The target is a KTSC domain-containing protein from Morganellaceae.

Target sequence: MFKHHVNSPNIYTIGYDNETKVLEINFISNRTIKYINVPLINYQRLTVAKDKEHYIEKYINNKYLKIKDC

Starting binder sequence: SLFSKKSLKMIKPFIKEMEEIVDEMEGKDDAKATGEAFAKNSIESGMISKEDAKIFLNMLDAAFKAGKDQKEFVKELKKLFDEAENA

The two are predicted to dock like this:
């Protein structure tokens, strides 16, 4: 399980499980969104992206099924 | 092979994924930073050894010097990996 603390307006942490291919976004608002079947490369690029919200919107949000932990 | 079987299970798919998204990358700095993050995360998770990570990081440095852009970087990285796998 990978975990990354971010300097982002709305994102607190980004987690990734390489065995299950689940990407987890933990927002400062205490919302959590999980994306399934996310390739490792998308996690790695997300961790180095300057604007992580933009990256998620452009490369993640419309490609992978998401599950909210409400 | 210069890499253990365990390390190959991580590195080989990662390089294939880099090839698949190379056109989306923003230059060879983006590609190299992505590879470095992979190595760091893989060491921290215990998925590759520090020895194999050092070999992979050296390959990233060599590919960075050889290529002009992300496409040439990934092409050279793949070439170096294939040579290392078949060594």
């Amino acid at each position: 399980m990978f975990k990354h603390h971010v300097n982002s307006p709305n994102i607190y942490t980004i987690g990734y499980d390489n065995e299950t291919k689940v990407l987890e976004i933990n927002f400062i608002s205490n919302r959590t969104i999980k994306y399934i079947n996310v390739p490792l490369i998308n996690y790695q690029r997300l961790t180095v992206a300057k604007d992580k919200e933009h990256y998620i919107e452009k490369y993640i949000n419309n490609k992978y099924l998401k599950i909210k932990d409400c | 092979s210069l890499f253990s079987k365990k390390s190959l299970k991580m590195i080989k798919p990662f390089i294939k994924e880099m090839e698949e998204i190379v056109d989306e990358m923003e230059g060879k700095d983006d590609a190299k930073a992505t590879g470095e993050a992979f190595a760091k995360n893989s060491i921290e998770s215990g998925m590759i050894s520090k020895e194999d990570a050092k070999i992979f990081l050296n390959m990233l440095d060599a590919a960075f010097k050889a290529g002009k852009d992300q496409k040439e970087f990934v092409k050279e990285l793949k070439k170096l990996f294939d040579e290392a796998e078949n060594a």

All structures and binding outcomes here are predictions from a modeled interface, not measurements.

## Design 1: N41->R

Mutating the binder's second helix with N41->R decreases predicted affinity. In the starting design, which serves as the first parent, N41 rests against target F2 and hydrogen bonds to target Q44. Arginine is longer and positively charged, and may not fit the same space, but the variant cannot be placed reliably on the target, so its contacts are unknown. N41 stays.

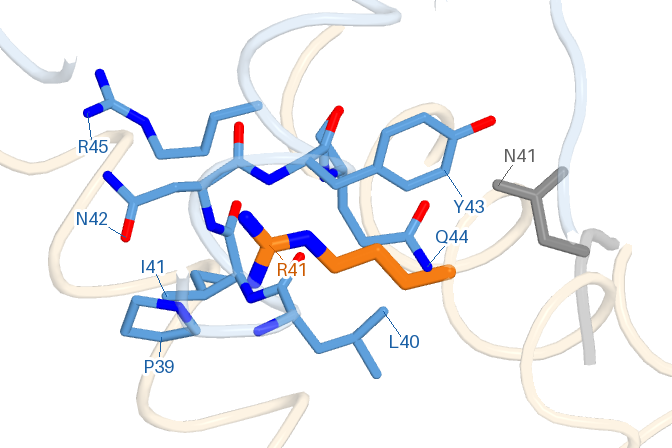
N41->R overlaid on the parent's pose, with the old side chain gray, the new one orange and target residues P39 to R45 blue. Throughout, dashed lines are the polar contacts of just the one model drawn; only those that persist from model to model count as bonds in the text.

## Design 2: I21->F

With I21->F in the first helix, predicted affinity increases. Isoleucine touches only target I41, whereas phenylalanine keeps that contact and reaches target P39 as well. The broad aromatic ring probably covers more of this nonpolar patch. Elsewhere, binder N41 gains packing against target Q44. This design becomes the parent.

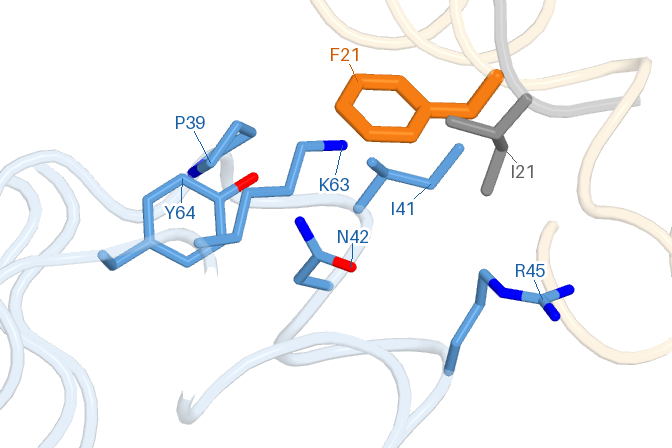
I21->F with target P39, I41, N42 and nearby residues.

## Design 3: N41->M and A53->E

Together, N41->M and A53->E decrease predicted affinity sharply. Methionine lacks the amide with which binder N41 hydrogen bonds to target Q44. A53, in the third helix, has no lasting contact with the target, though a new charge there could affect the binder itself. No dependable model of the complex emerges, and neither mutation can be blamed alone. Both are dropped.

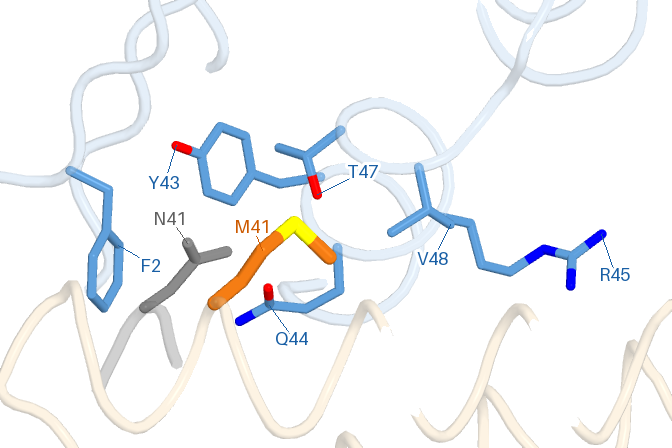
N41->M overlaid on the parent's pose, near target F2, Y43 and Q44.

## Design 4: S7->T and S42->A

Predicted affinity decreases when S7->T in the first helix is paired with S42->A in the second. Binder position 7 makes no steady target contact with either side chain, and S42 only grazes target F2, a touch that alanine loses.

Other binder residues shift more. F21 trades target P39 for N42 and R45, E24 leaves target Y59, and N41 loses its hydrogen bond to target Q44. The effect seems indirect and cannot be assigned to one mutation. The parent is unchanged.

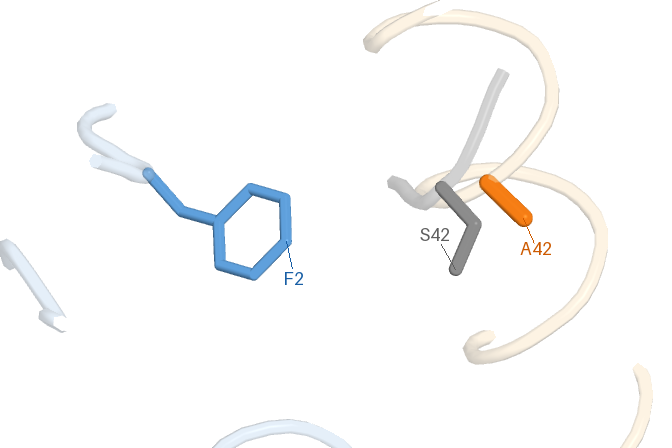
S42->A beside target F2.

## Design 5: D30->E

The mutation D30->E, in the second helix, brings a large increase in predicted affinity. Both acids form a salt bridge with target R45, but glutamate is longer by one methylene group. That reach may let the charges pair while the rest of the binder sits more comfortably.

Consistent with this, binder E24 gains its own salt bridge to R45, F21 adds contact with target N42, and M25 meets target I41. The new parent carries F21 and E30.

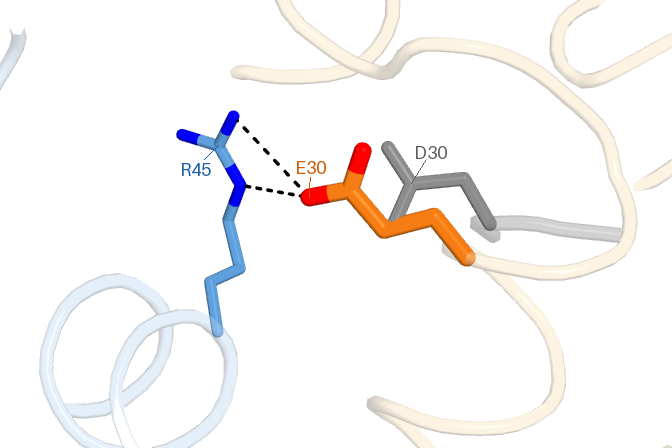
D30->E beside target R45.

## Design 6: E30->D and N41->M

Combining E30->D with N41->M greatly decreases predicted affinity. Aspartate still pairs with target R45, but binder E24 loses its bridge to that arginine and A33 loses contact with target V48. M41 lies against target F2 and Q44 without asparagine's hydrogen bond. New contacts, including those from binder E26 to target K58 and Y59, do not compensate.

Undoing the previous gain could explain much of the drop, so methionine's share is unclear. The parent keeps E30 and N41.

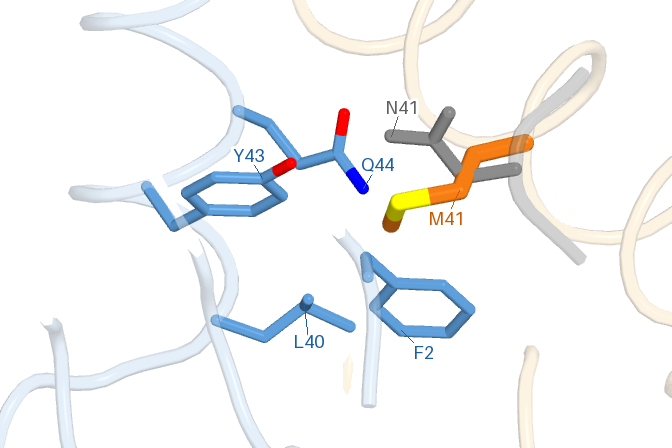
N41->M with target F2, L40, Y43 and Q44.

## Design 7: E30->I

After E30->I, predicted affinity decreases. Isoleucine can lean against target R45 but cannot balance its charge, and the salt bridges to it from binder E30 and E24 both disappear. Binder E26 picks up bridges to target R45 and K58 and a hydrogen bond to Y59, which may soften the loss. Taken with the aspartate variants, this suggests that position 30 benefits from both reach and negative charge. E30 is retained.

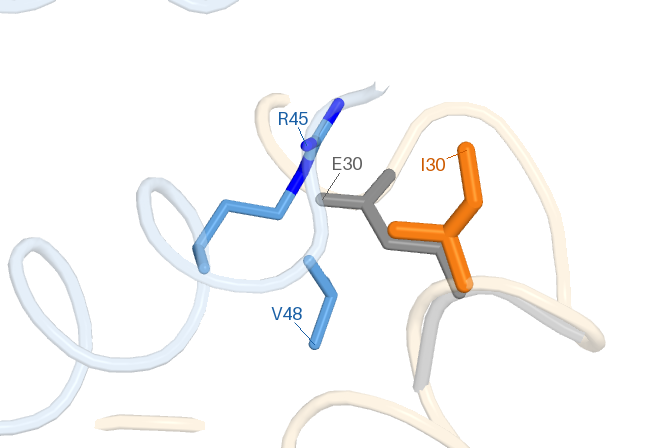
E30->I with target R45 and V48.

## Design 8: T34->W

A large decrease in predicted affinity follows T34->W. The parent's threonine, in the second helix, nestles against target I41, Q44 and R45. Tryptophan's double ring is probably too bulky for such a close fit, although the variant's placement is too uncertain to show this. The mutation is set aside.

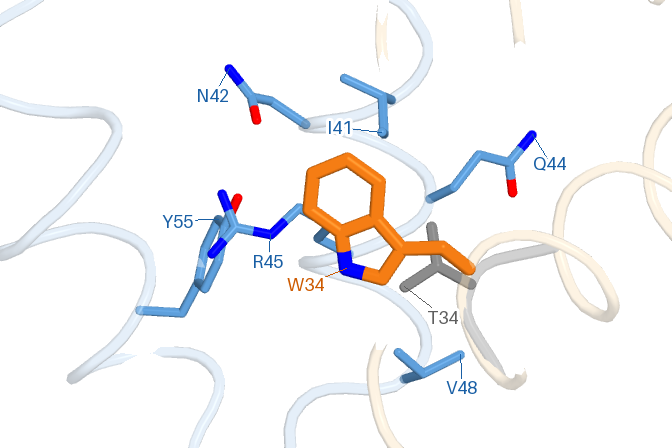
T34->W overlaid on the parent's pose, near target I41, Q44, R45 and V48.

## Design 9: T34->I

At the same position, T34->I decreases predicted affinity steeply. Isoleucine keeps contact with target I41 and R45 but loses Q44. Binder F21, E24 and M25 also lose their packing on target N42, Y59 and I41, respectively, while binder E44 gains a contact with target F2.

Isoleucine is branched like threonine, but it is larger and has no hydroxyl. Both replacements therefore point to a site that prefers a small, perhaps polar, side chain. T34 stays.

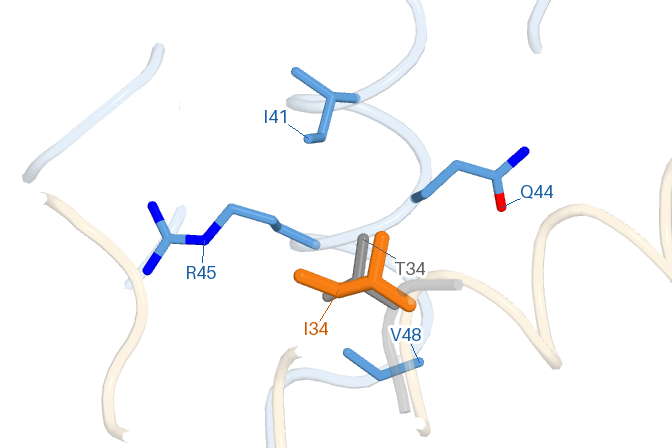
T34->I with target I41, Q44, R45 and V48.

## Design 10: F21->Y

Adding a hydroxyl through F21->Y leaves predicted affinity about the same. Tyrosine covers target P39, I41 and N42 just as phenylalanine does. The shared ring appears to do the work, with no new hydrogen bond from the hydroxyl. The parent keeps F21.

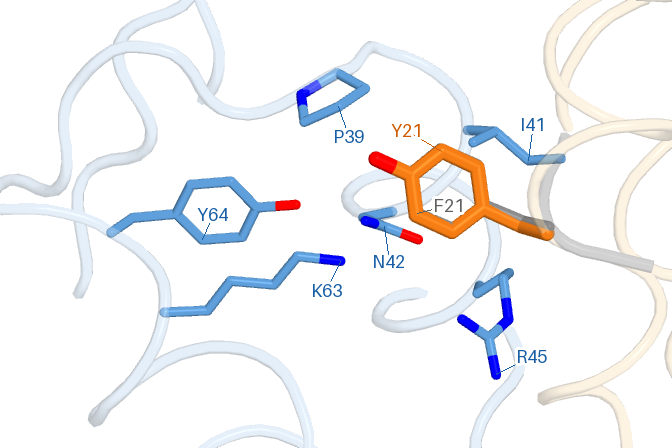
F21->Y with target P39, I41, N42 and nearby residues.

## Design 11: A33->E

Predicted affinity holds roughly steady with A33->E in the second helix. Both side chains touch target V48. Valine offers a carboxylate no polar partner, which may be why the added charge brings nothing. A33 remains.

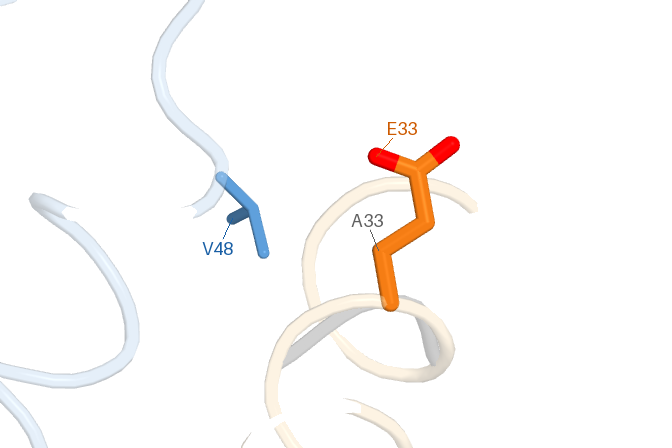
A33->E beside target V48.

## Design 12: M10->Q and S45->Q

The pair M10->Q and S45->Q makes little difference to predicted affinity. In the first helix, M10 brushes target N18 and L40, and glutamine brushes only N18. In the second, Q45 touches target F2 more lightly than serine does. Binder N41 loses its contact with F2, while F38 gains a backbone hydrogen bond with target Q44. These changes may be minor or may cancel, and neither mutation is kept.

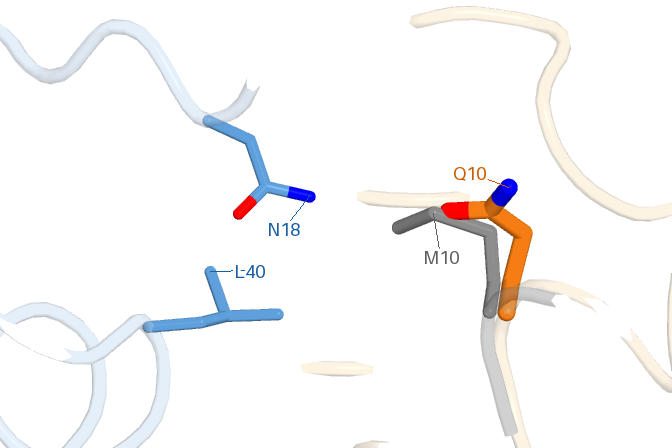
M10->Q with target N18 and L40.

## Design 13: F14->Y and E17->I

Introducing F14->Y and E17->I into the first helix decreases predicted affinity greatly. Both parent residues press against target I41, and E17 also hydrogen bonds to the backbone of target L40 and I41. An isoleucine side chain cannot make those bonds, and tyrosine brings a polar group to a nonpolar contact. Either could matter, and the variant has no trustworthy bound structure to distinguish them. The parent stands.

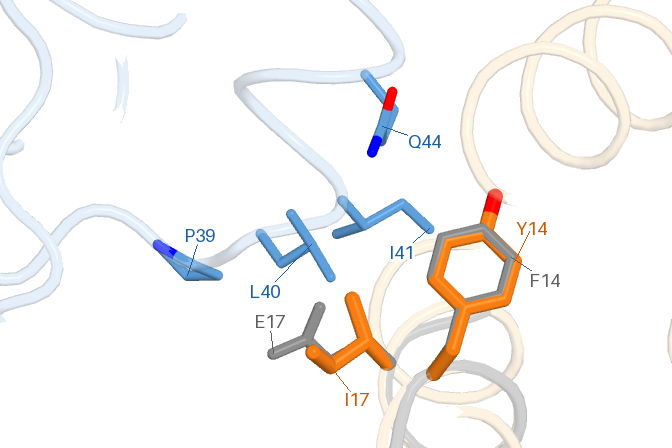
F14->Y and E17->I overlaid on the parent's pose, with target P39, L40, I41 and Q44.

## Design 14: E17->V

On its own, E17->V produces a large decrease in predicted affinity. The new contacts cannot be modeled with confidence, but valine is short and nonpolar, so it cannot replace glutamate's hydrogen bonds to the backbone of target L40 and I41. Replacing E17 is thus costly even with binder F14 intact, and could account for the previous result. E17 is retained.

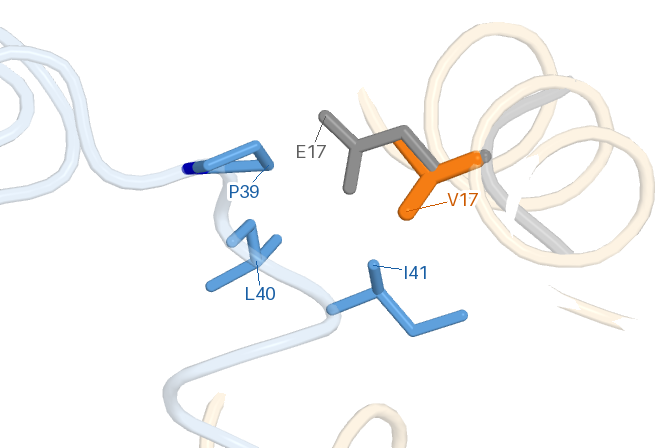
E17->V overlaid on the parent's pose, with target P39, L40 and I41.

## Design 15: A33->L

With A33->L, predicted affinity is essentially unchanged. Leucine contacts target V48, as alanine does, and finds no further partner. Small, acidic and larger nonpolar side chains all fare alike here, suggesting a tolerant position at the rim of the interface. Alanine stays.

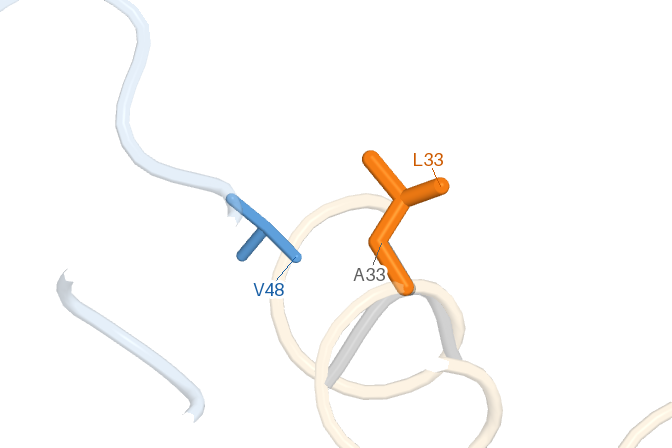
A33->L beside target V48.

## Design 16: E24->D and S45->N

Predicted affinity increases when E24->D is combined with S45->N. At the end of the first helix, aspartate preserves the salt bridge to target K63, the packing on Y59 and the backbone hydrogen bond with R45. It gives up the salt bridge to R45 and adds a backbone hydrogen bond with Y59. Binder N45 rests on target F2, as serine does.

Elsewhere, binder E26 gains a hydrogen bond to target Y59 and F38 a backbone hydrogen bond with target Q44, while T34 loses contact with target I41 and N41 loses its bond to Q44. The shorter acid may let the helix end and the following loop settle against Y59, but neither mutation is tested alone. Both pass into the new parent.

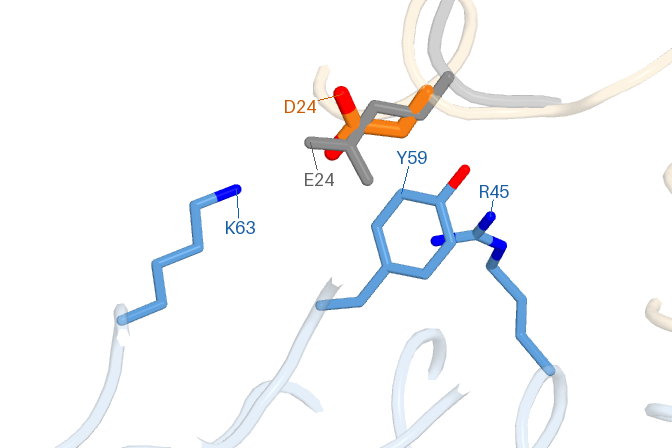
E24->D with target R45, Y59 and K63.

## Design 17: E17->D

Shortening another acid with E17->D decreases predicted affinity. Aspartate still touches target I41, but loses the packing on P39 and the hydrogen bonds to the L40 and I41 backbone. Since the charge is unchanged, the likely requirement is a carboxylate that reaches that backbone, which would also explain the valine result. The parent keeps E17.

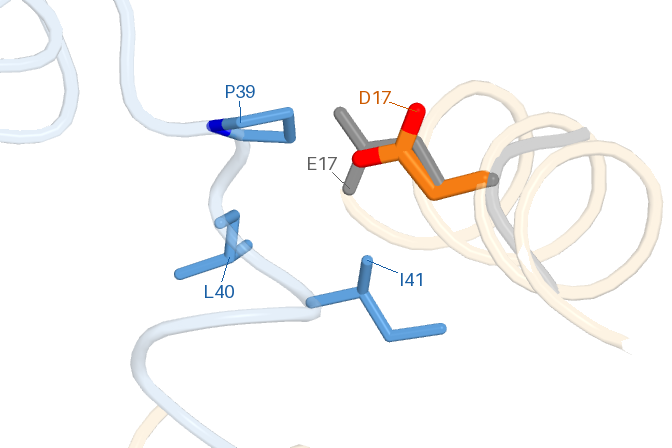
E17->D with target P39, L40 and I41.

## Design 18: M18->L and M47->W

Pairing M18->L with M47->W causes a steep decrease in predicted affinity. Leucine maintains the first-helix contact with target I41. In a binder loop, M47 has no steady target partner, whereas tryptophan reaches target Y16, N18 and L40.

Some packing is gained elsewhere too, but binder F21 leaves target N42, and D24 loses its backbone hydrogen bond with target Y59 and its salt bridge to K63. New contact on one side may pull the binder away on the other, though the mutations' effects cannot be separated. Neither is carried forward.

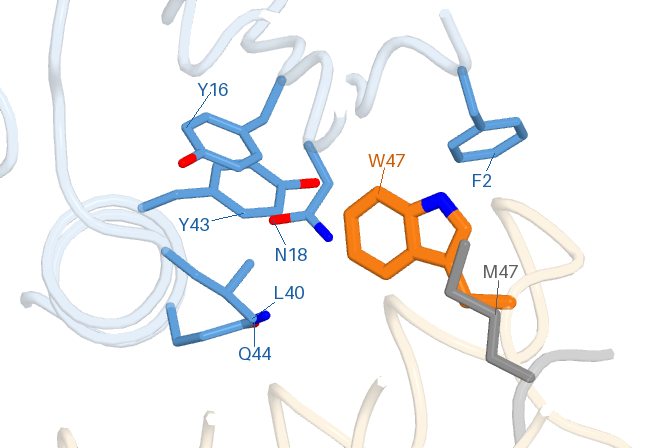
M47->W with target Y16, N18, L40 and nearby residues.

## Design 19: M25->W

In the loop after the first helix, M25->W decreases predicted affinity sharply. Tryptophan touches target I41 and R45, as methionine does, yet binder E17 loses its hydrogen bond to the backbone of target L40, and D24 loses its polar links to target Y59 and K63. The rigid ring probably displaces neighbors that flexible methionine accommodates. M25 stays.

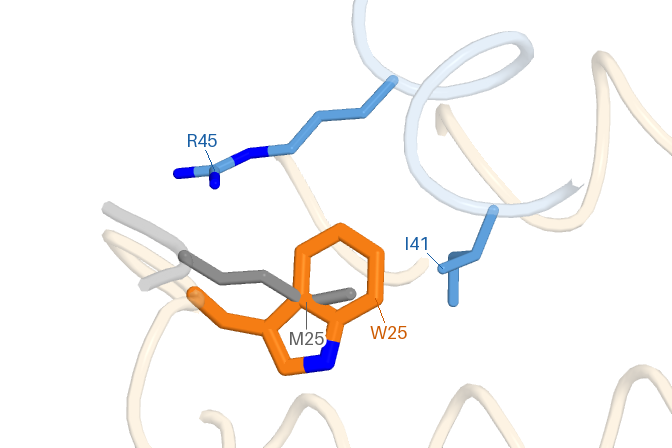
M25->W with target I41 and R45.

## What the target wants from a binder

Design 16 is the best overall. It carries I21->F, E24->D, D30->E and S45->N, and its predicted affinity is far above that of the start, with a confidently modeled interface.

Final binder sequence: SLFSKKSLKMIKPFIKEMEEFVDDMEGKDEAKATGEAFAKNSIENGMISKEDAKIFLNMLDAAFKAGKDQKEFVKELKKLFDEAENA

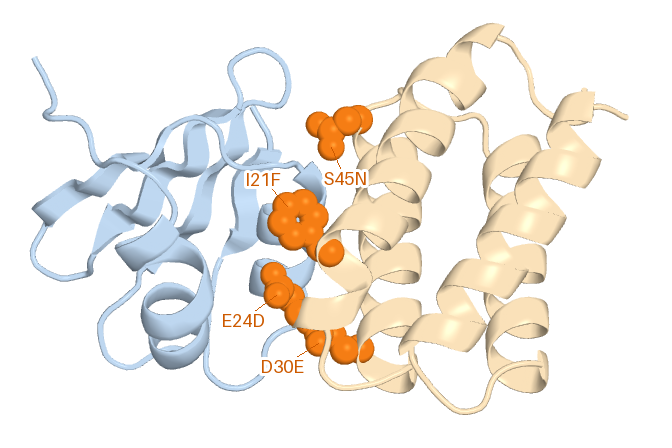
The final complex, with the target pale blue, the binder pale orange and the side chains that differ from the start as orange spheres.

The predictions favor a nonpolar cluster around target I41, formed by binder F14, M18, F21 and M25. An aromatic ring suits position 21, whether phenylalanine or tyrosine. On the second helix, small T34 fits against target Q44 and R45, F38 covers target L40 and Q44, and N41 and N45 meet target F2. Binder position 33 accepts varied side chains.

They also favor acids of the right length: glutamate at binder position 17 for the backbone of target L40 and I41, and glutamate at 30 for target R45. An acid at 24 pairs with target K63, although aspartate's advantage there is seen only together with N45.

The modeled results argue against shortening E17 or E30 or making either nonpolar, against larger nonpolar residues at 34, and against tryptophan at 25 or arginine at 41. Extra bulk is disfavored wherever it comes at the expense of the polar contacts around the nonpolar cluster.